# Editing a minibinder against the proteasome lid subunit RPN8/RPN11

The starting design is a 65-residue minibinder that lays two helices against its target, the proteasome lid subunit RPN8/RPN11 from Bacillaceae.

Target sequence: MAPAMGANGINDSLKNEAPPKDYKIKRDIYERIIAYCEKALPNEACGLLSEVGSVGSSIWPIKNESLNRNRFFMSVDAIKRAFYKMEEKGEHLSAIFHSHPSTPPIPSSYDIKNNPYRSLAYIIVSFYKGKADMACFKMDGKTIAPMKIIIIDD

Starting design: MSRRRRRRLRRIAKLFRQLERELRRIIRAYRRSGDPDDSPDDLDEELQFLIERYLHMIAAEYRRR

In silico complex, binder last:
């Protein structure tokens, strides 16, 4: 039953989490996200990231199944396949990403959602004015908090 | 695989089943309405919002004790 997901614990998960102040990511993964999103232009690209030791360590591209250039949609089957591959690698889901082909890396009204959960980082890649750029956010109800991206060189 | 990891994965599998069930319900309701003002883009937005909510719950499973 759908209300059961909202029962207990879910509304309280915010109380048990310290908000992360930054999102750490391996340099090669940072570069691969941008390259993947650039290859999809003029369409939005999307996917997931997974971490090891609080460092974004793998990219999981997911086909954007939306026909709208200004939106993205990921099928549950693709998400499940990515998730179980993350588990096989011993990595944990840490972020969702999508791209803005022609707008800044700032959440739009469409991107902003009433979301009380803080466990997943949101990454937006932008090609506004032909400049590749990336920003990271944590959504907290109706507010949005930027997160600093820390690139880790191996 | 540790006992703790197995329990976490079972909970996550349950979350995916719940998500799939809810998505089917929403899609079925959309199809029944037949309302020409119901945009496919609005359906996609509702489905994506629900998917993201469940992704947050899945990510949170790694923060349980």
């Amino acid at each position: 039953m759908a209300p059961a997901m909202g029962a207990n614990g879910i509304n309280d998960s915010l109380k048990n989490e310290a908000p992360p102040k930054d999102y750490k990511i391996k340099r090669d993964i940072y570069e691969r996200i941008i390259a993947y999103c650039e290859k999809a232009l003029p369409n939005e690209a999307c996917g997931l990231l997974s971490e090891v030791g609080s460092v974004g360590s793998s990219i999981w591209p997911i086909k954007n199944e939306s026909l709208n250039r200004n939106r993205f949609f990921m099928s549950v089957d693709a998400i499940k396949r990515a998730f179980y591959k993350m588990e096989e690698k011993g990595e944990h889901l840490s972020a969702i990403f999508h791209s803005h082909p022609s707008t800044p890396p700032i959440p739009s009204s469409y991107d902003i959602k009433n979301n009380p959960y803080r466990s997943l980082a949101y990454i937006i890649v932008s090609f506004y004015k032909g400049k590749a750029d990336m920003a990271c956010f944590k959504m907290d109800g109706k507010t949005i908090a930027p997160m600093k991206i820390i690139i880790i060189d191996d | 695989m540790s006992r703790r990891r197995r329990r976490r994965l079972r909970r996550i599998a349950k979350l995916f089943r719940q998500l799939e069930r809810e998505l089917r319900r929403i899609i079925r309701a959309y199809r029944r309405s037949g309302d020409p003002d119901d945009s496919p883009d609005d359906l996609d937005e509702e489905l994506q919002f629900l998917i993201e909510r469940y992704l947050h719950m899945i990510a949170a499973e790694y923060r349980r004790r």

The binder's first helix rests along the target helix bearing V76, I79, K80, F83 and E87. Its second helix crosses target F73, L93 and I96 and reaches the loop around N115 and Y117.

All structures and binding outcomes here are computed, not measured. Each variant is built on and compared with the reference, the best design so far, which at first is the starting design. Edits always name binder residues.

## Q48→K

Q: Suppose Q48→K is swapped into the second helix. Is that an upgrade for predicted binding?

A: No, a downgrade. The glutamine lies against target F73 and hydrogen-bonds to the backbone of M74. Lysine touches target F72 instead and loses both contacts, which may explain the decline.

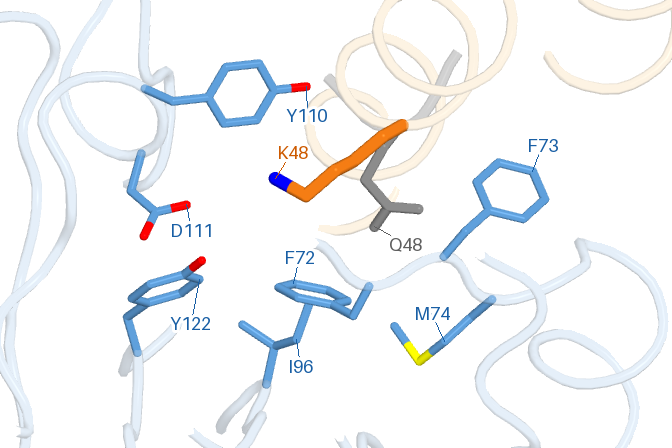
Q48→K near target F72, F73 and M74, with the old side chain gray, the new one orange and target residues blue. Throughout, dashed lines are the polar contacts of just the one model drawn; the text goes by what most predictions agree on, which may be fewer bonds.

## F16→Y and M57→D

Q: Do F16→Y and M57→D together raise, lower or preserve predicted binding?

A: They lower it sharply, leaving no reliable model of the complex. Binder F16 nestles among target I79, K80 and F83, while M57 has no consistent partner. An added hydroxyl may suit that greasy patch poorly, and aspartate may weaken the second helix, but the effects cannot be separated.

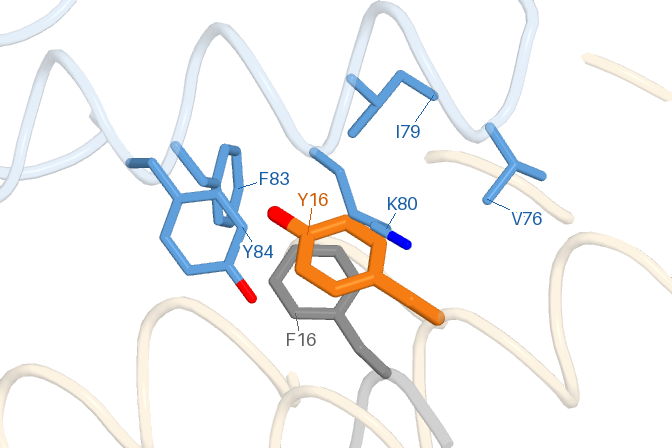
F16→Y near target I79, K80 and F83.

## I12→M and L23→A

Q: Is the variant with I12→M and L23→A expected to bind less well than the reference?

A: Yes, less well. In the first helix, methionine keeps the isoleucine's contact with target F83, while alanine gives up the leucine's faint touch on target V76. Looser hydrophobic packing is plausible, though either edit could be responsible.

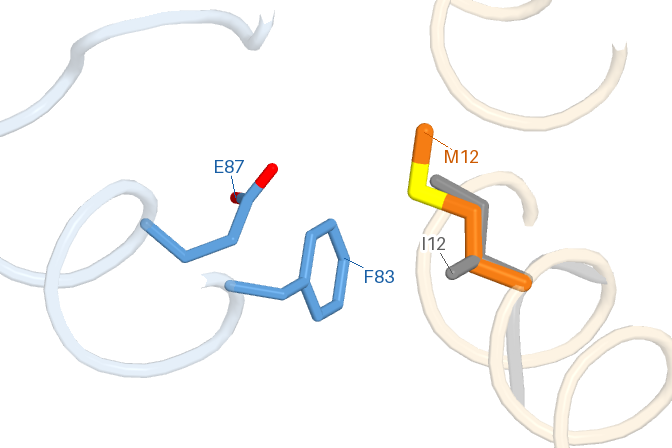
I12→M near target F83 and E87.

## E52→H

Q: Does E52→H send predicted binding up, down or leave it flat?

A: Flat. Histidine forfeits the glutamate's salt bridge with target K113, keeps contact with I96 and adds F72 and Y122. The new ring contacts may offset the lost charge pair. The reference stays.

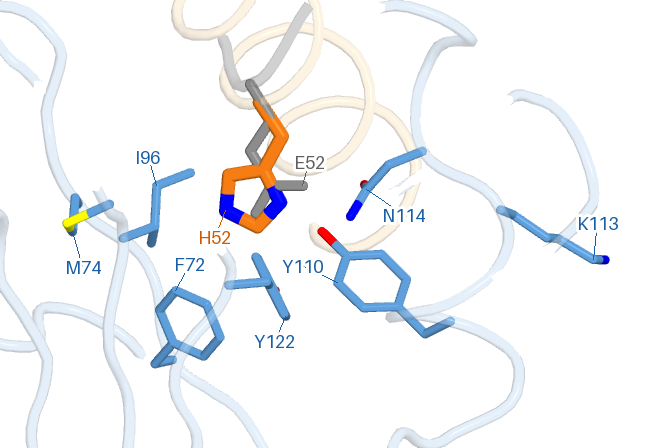
E52→H near target F72, I96, K113 and Y122.

## R21→Q and A59→I

Q: Do R21→Q and A59→I damage predicted binding?

A: They do, severely, and the binder can no longer be placed with confidence. Binder R21 has no stable target contact, whereas A59 sits against target L93 and S119. Crowding by the branched isoleucine is a reasonable but untested suspicion.

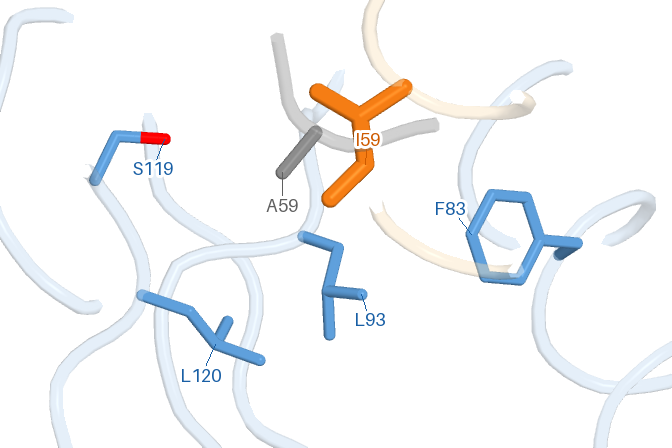
A59→I near target L93 and S119.

## L55→F

Q: Is the modelled effect of L55→F on affinity positive, negative or null?

A: Strongly negative, with no dependable bound arrangement. The leucine reaches from the second helix to target I79 and L93. Phenylalanine is also hydrophobic, so the likely problem is the size and rigid shape of its ring.

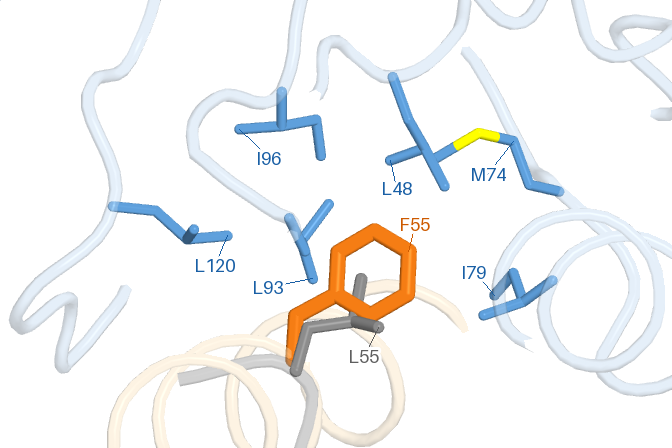
L55→F near target I79 and L93.

## A13→E and R63→K

Q: Suppose A13→E and R63→K go in together. Would predicted binding get an upgrade?

A: Yes, and this variant becomes the reference. Alanine only grazes target Y84, but the longer glutamate hydrogen-bonds to it. At the binder's far end, lysine gives up the arginine's contact with target E17 and brushes S119. Binder E52 also gains a hydrogen bond to target Y122. The Y84 bond is an appealing explanation, but neither edit is tested alone.

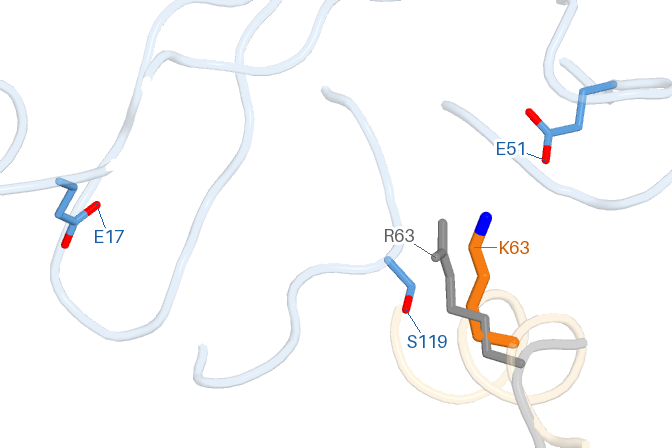
R63→K near target E17 and S119.

## E52→V and A59→T

Q: Consider E52→V with A59→T. Is computed binding raised, lowered or preserved?

A: Greatly lowered. The short valine loses the hydrogen bond to target Y122 and hardly reaches I96. Threonine keeps target S119 but loses L93, and binder H56 also loses its bond to Y122. Both new residues branch near the backbone, which helices tend to disfavor, so either may contribute.

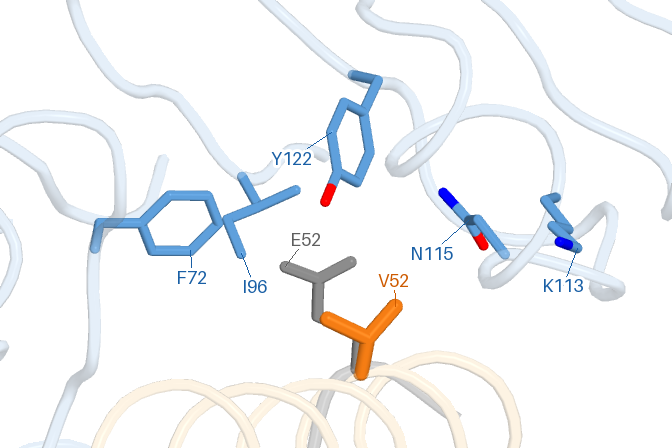
E52→V near target I96, N115 and Y122.

## R53→G

Q: Would the R53→G variant be predicted to bind less well than the reference?

A: Yes. The arginine leans on target Y117, while glycine only skims N115 and Y117. Removing the side chain probably costs both packing and stiffness in the second helix.

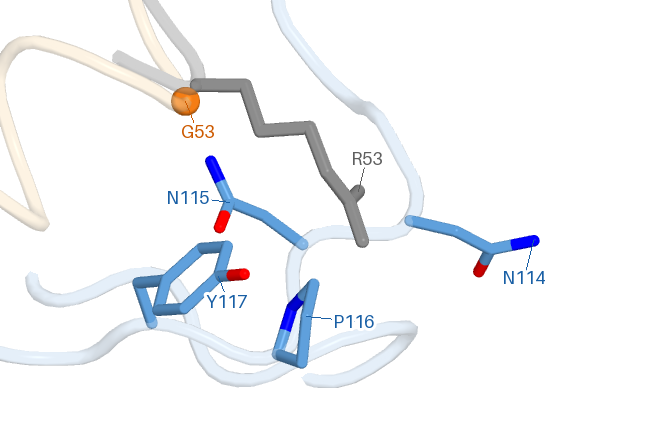
R53→G near target N115 and Y117.

## H56→W

Q: Up, down or flat: what does H56→W do to modelled binding?

A: Down. Histidine hydrogen-bonds to target N115 and Y122 and to the backbone of Y117 and L120. Tryptophan still fits against the loop, reaches target M139 and makes a backbone hydrogen bond with S119, but the original polar network disappears. Extra surface apparently cannot replace it.

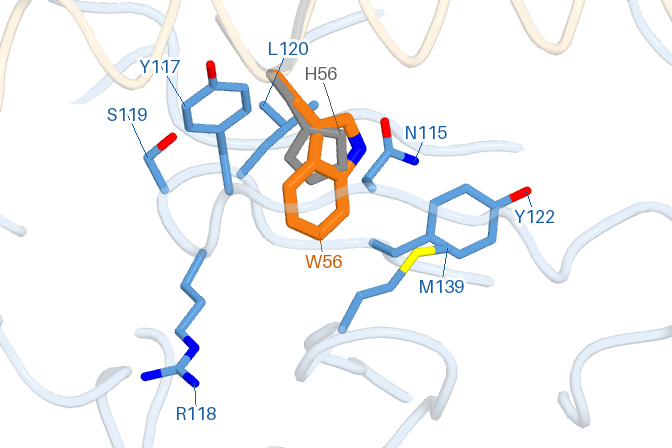
H56→W near target N115, Y117, L120, Y122 and M139.

## L55→F again

Q: With binder E13 and K63 in place, does L55→F harm predicted binding?

A: It does, badly. Once more, replacing the leucine beside target I79 and L93 yields no trustworthy complex. The repeat supports the idea that this space is too tight for a ring.

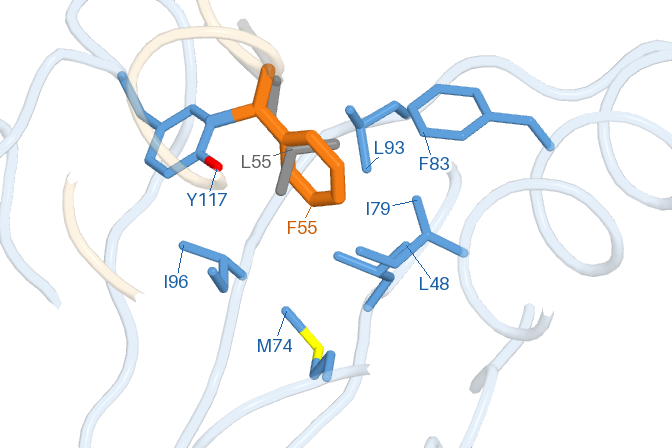
L55→F near target I79, F83 and L93.

## E45→Q and I51→F

Q: Is the predicted effect of E45→Q with I51→F positive, negative or null?

A: Strongly negative. Glutamine retains the glutamate's contact with target Y110. Phenylalanine keeps the isoleucine's partners, target F73 and V76, and adds M74. However, binder Q48 loses target F73 and binder E52 loses I96. The ring may push the second helix out of place, though the lost charge could also matter.

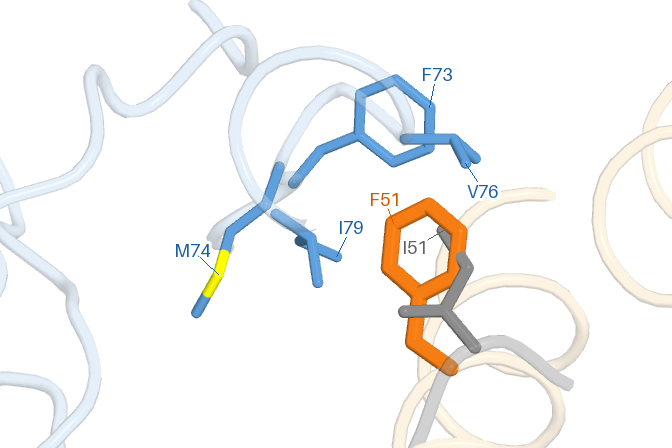
I51→F near target F73, M74 and V76.

## D44→Q

Q: Would swapping in D44→Q upgrade predicted binding?

A: Yes, and the edit is carried into a new reference. Aspartate, in the second helix, scarcely reaches target F73. Glutamine settles against F73 and S66 and hydrogen-bonds to target S66 and the L67 backbone. Its extra length and its amide, which can donate as well as accept hydrogen bonds, probably suit this loop.

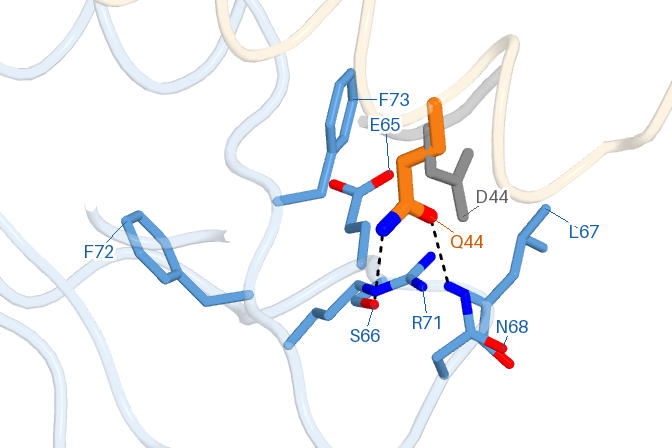
D44→Q near target S66, L67 and F73.

## R5→Y and F16→I

Q: Consider R5→Y with F16→I. Do they raise, lower or preserve expected binding?

A: They lower it steeply. Tyrosine loses the arginine's salt bridge and backbone hydrogen bond with target E87. Isoleucine touches target V76 in place of I79, K80 and F83. The binder shifts, its L9 and I12 leave target F83, and its E13 trades target Y84 for K80. Either edit, or both, may unseat the first helix.

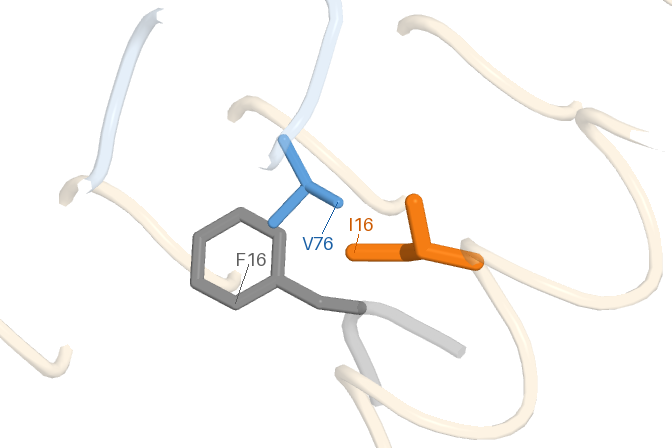
F16→I near target V76, with the old binder laid onto the new pose.

## E52→H again

Q: Now that binder Q44 is present, is the E52→H variant predicted to bind less well?

A: No, about as well, so the reference stays. Histidine keeps target I96 and exchanges K113 for F72 and a hydrogen bond to the N114 backbone. Binder E45 picks up a salt bridge with target K113, while binder L55 loses target L93. Gains and losses seem to cancel.

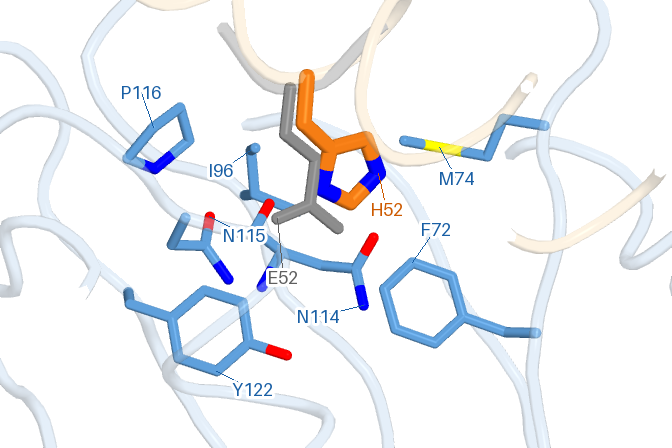
E52→H near target F72, I96 and N114.

## R7→E

Q: Does R7→E move computed binding up, down or leave it flat?

A: Flat, and the edit is not kept. Neither side chain at this first-helix position holds a target contact, which probably explains why reversing the charge matters little.

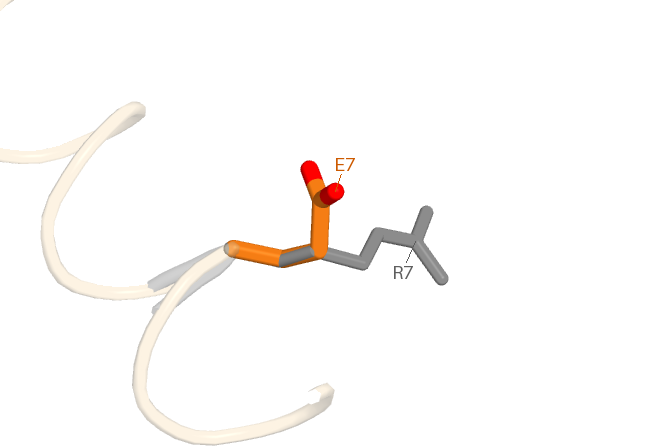
R7→E, with no target residue close enough to draw.

## The final design

The best design carries A13→E, R63→K and D44→Q. It is predicted to bind far better than the start, with a confidently modelled interface.

Final sequence: MSRRRRRRLRRIEKLFRQLERELRRIIRAYRRSGDPDDSPDDLQEELQFLIERYLHMIAAEYKRR

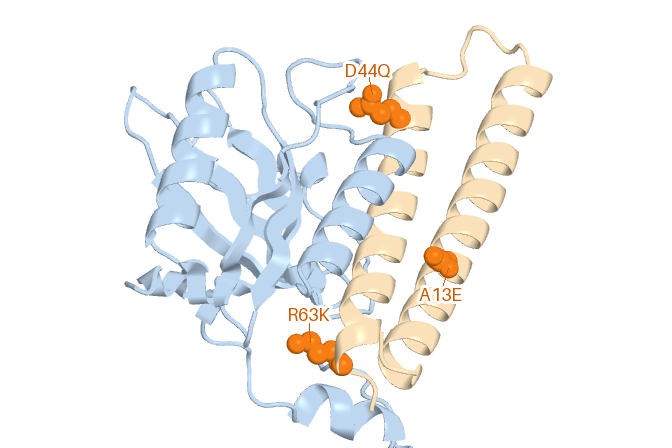
The final complex, with the target pale blue, the binder pale orange and side chains that differ from the start as orange spheres.

## What this target wants

The predictions favor a closely fitted hydrophobic core. Binder L9, I12 and F16 cover target F83, binder L47 and I51 meet F73, and binder L55 and A59 sit against L93. Leucine is clearly preferred to phenylalanine at 55. Keeping F16, I51 and a small A59 also looks prudent, although that evidence comes from paired edits.

Around the core, the models favor polar side chains that reach a partner: binder Q44 for the target's S66 loop, Q48 beside F73, and H56 for the N115 loop. Binder E13 at target Y84 and R5 at target E87 fit this pattern, with less direct support. Binder position 52 accepts glutamate or histidine, and position 7 accepts either charge.

The predictions argue against lysine at binder position 48, glycine at 53, tryptophan at 56, and added bulk in the core, even where it brings new contacts.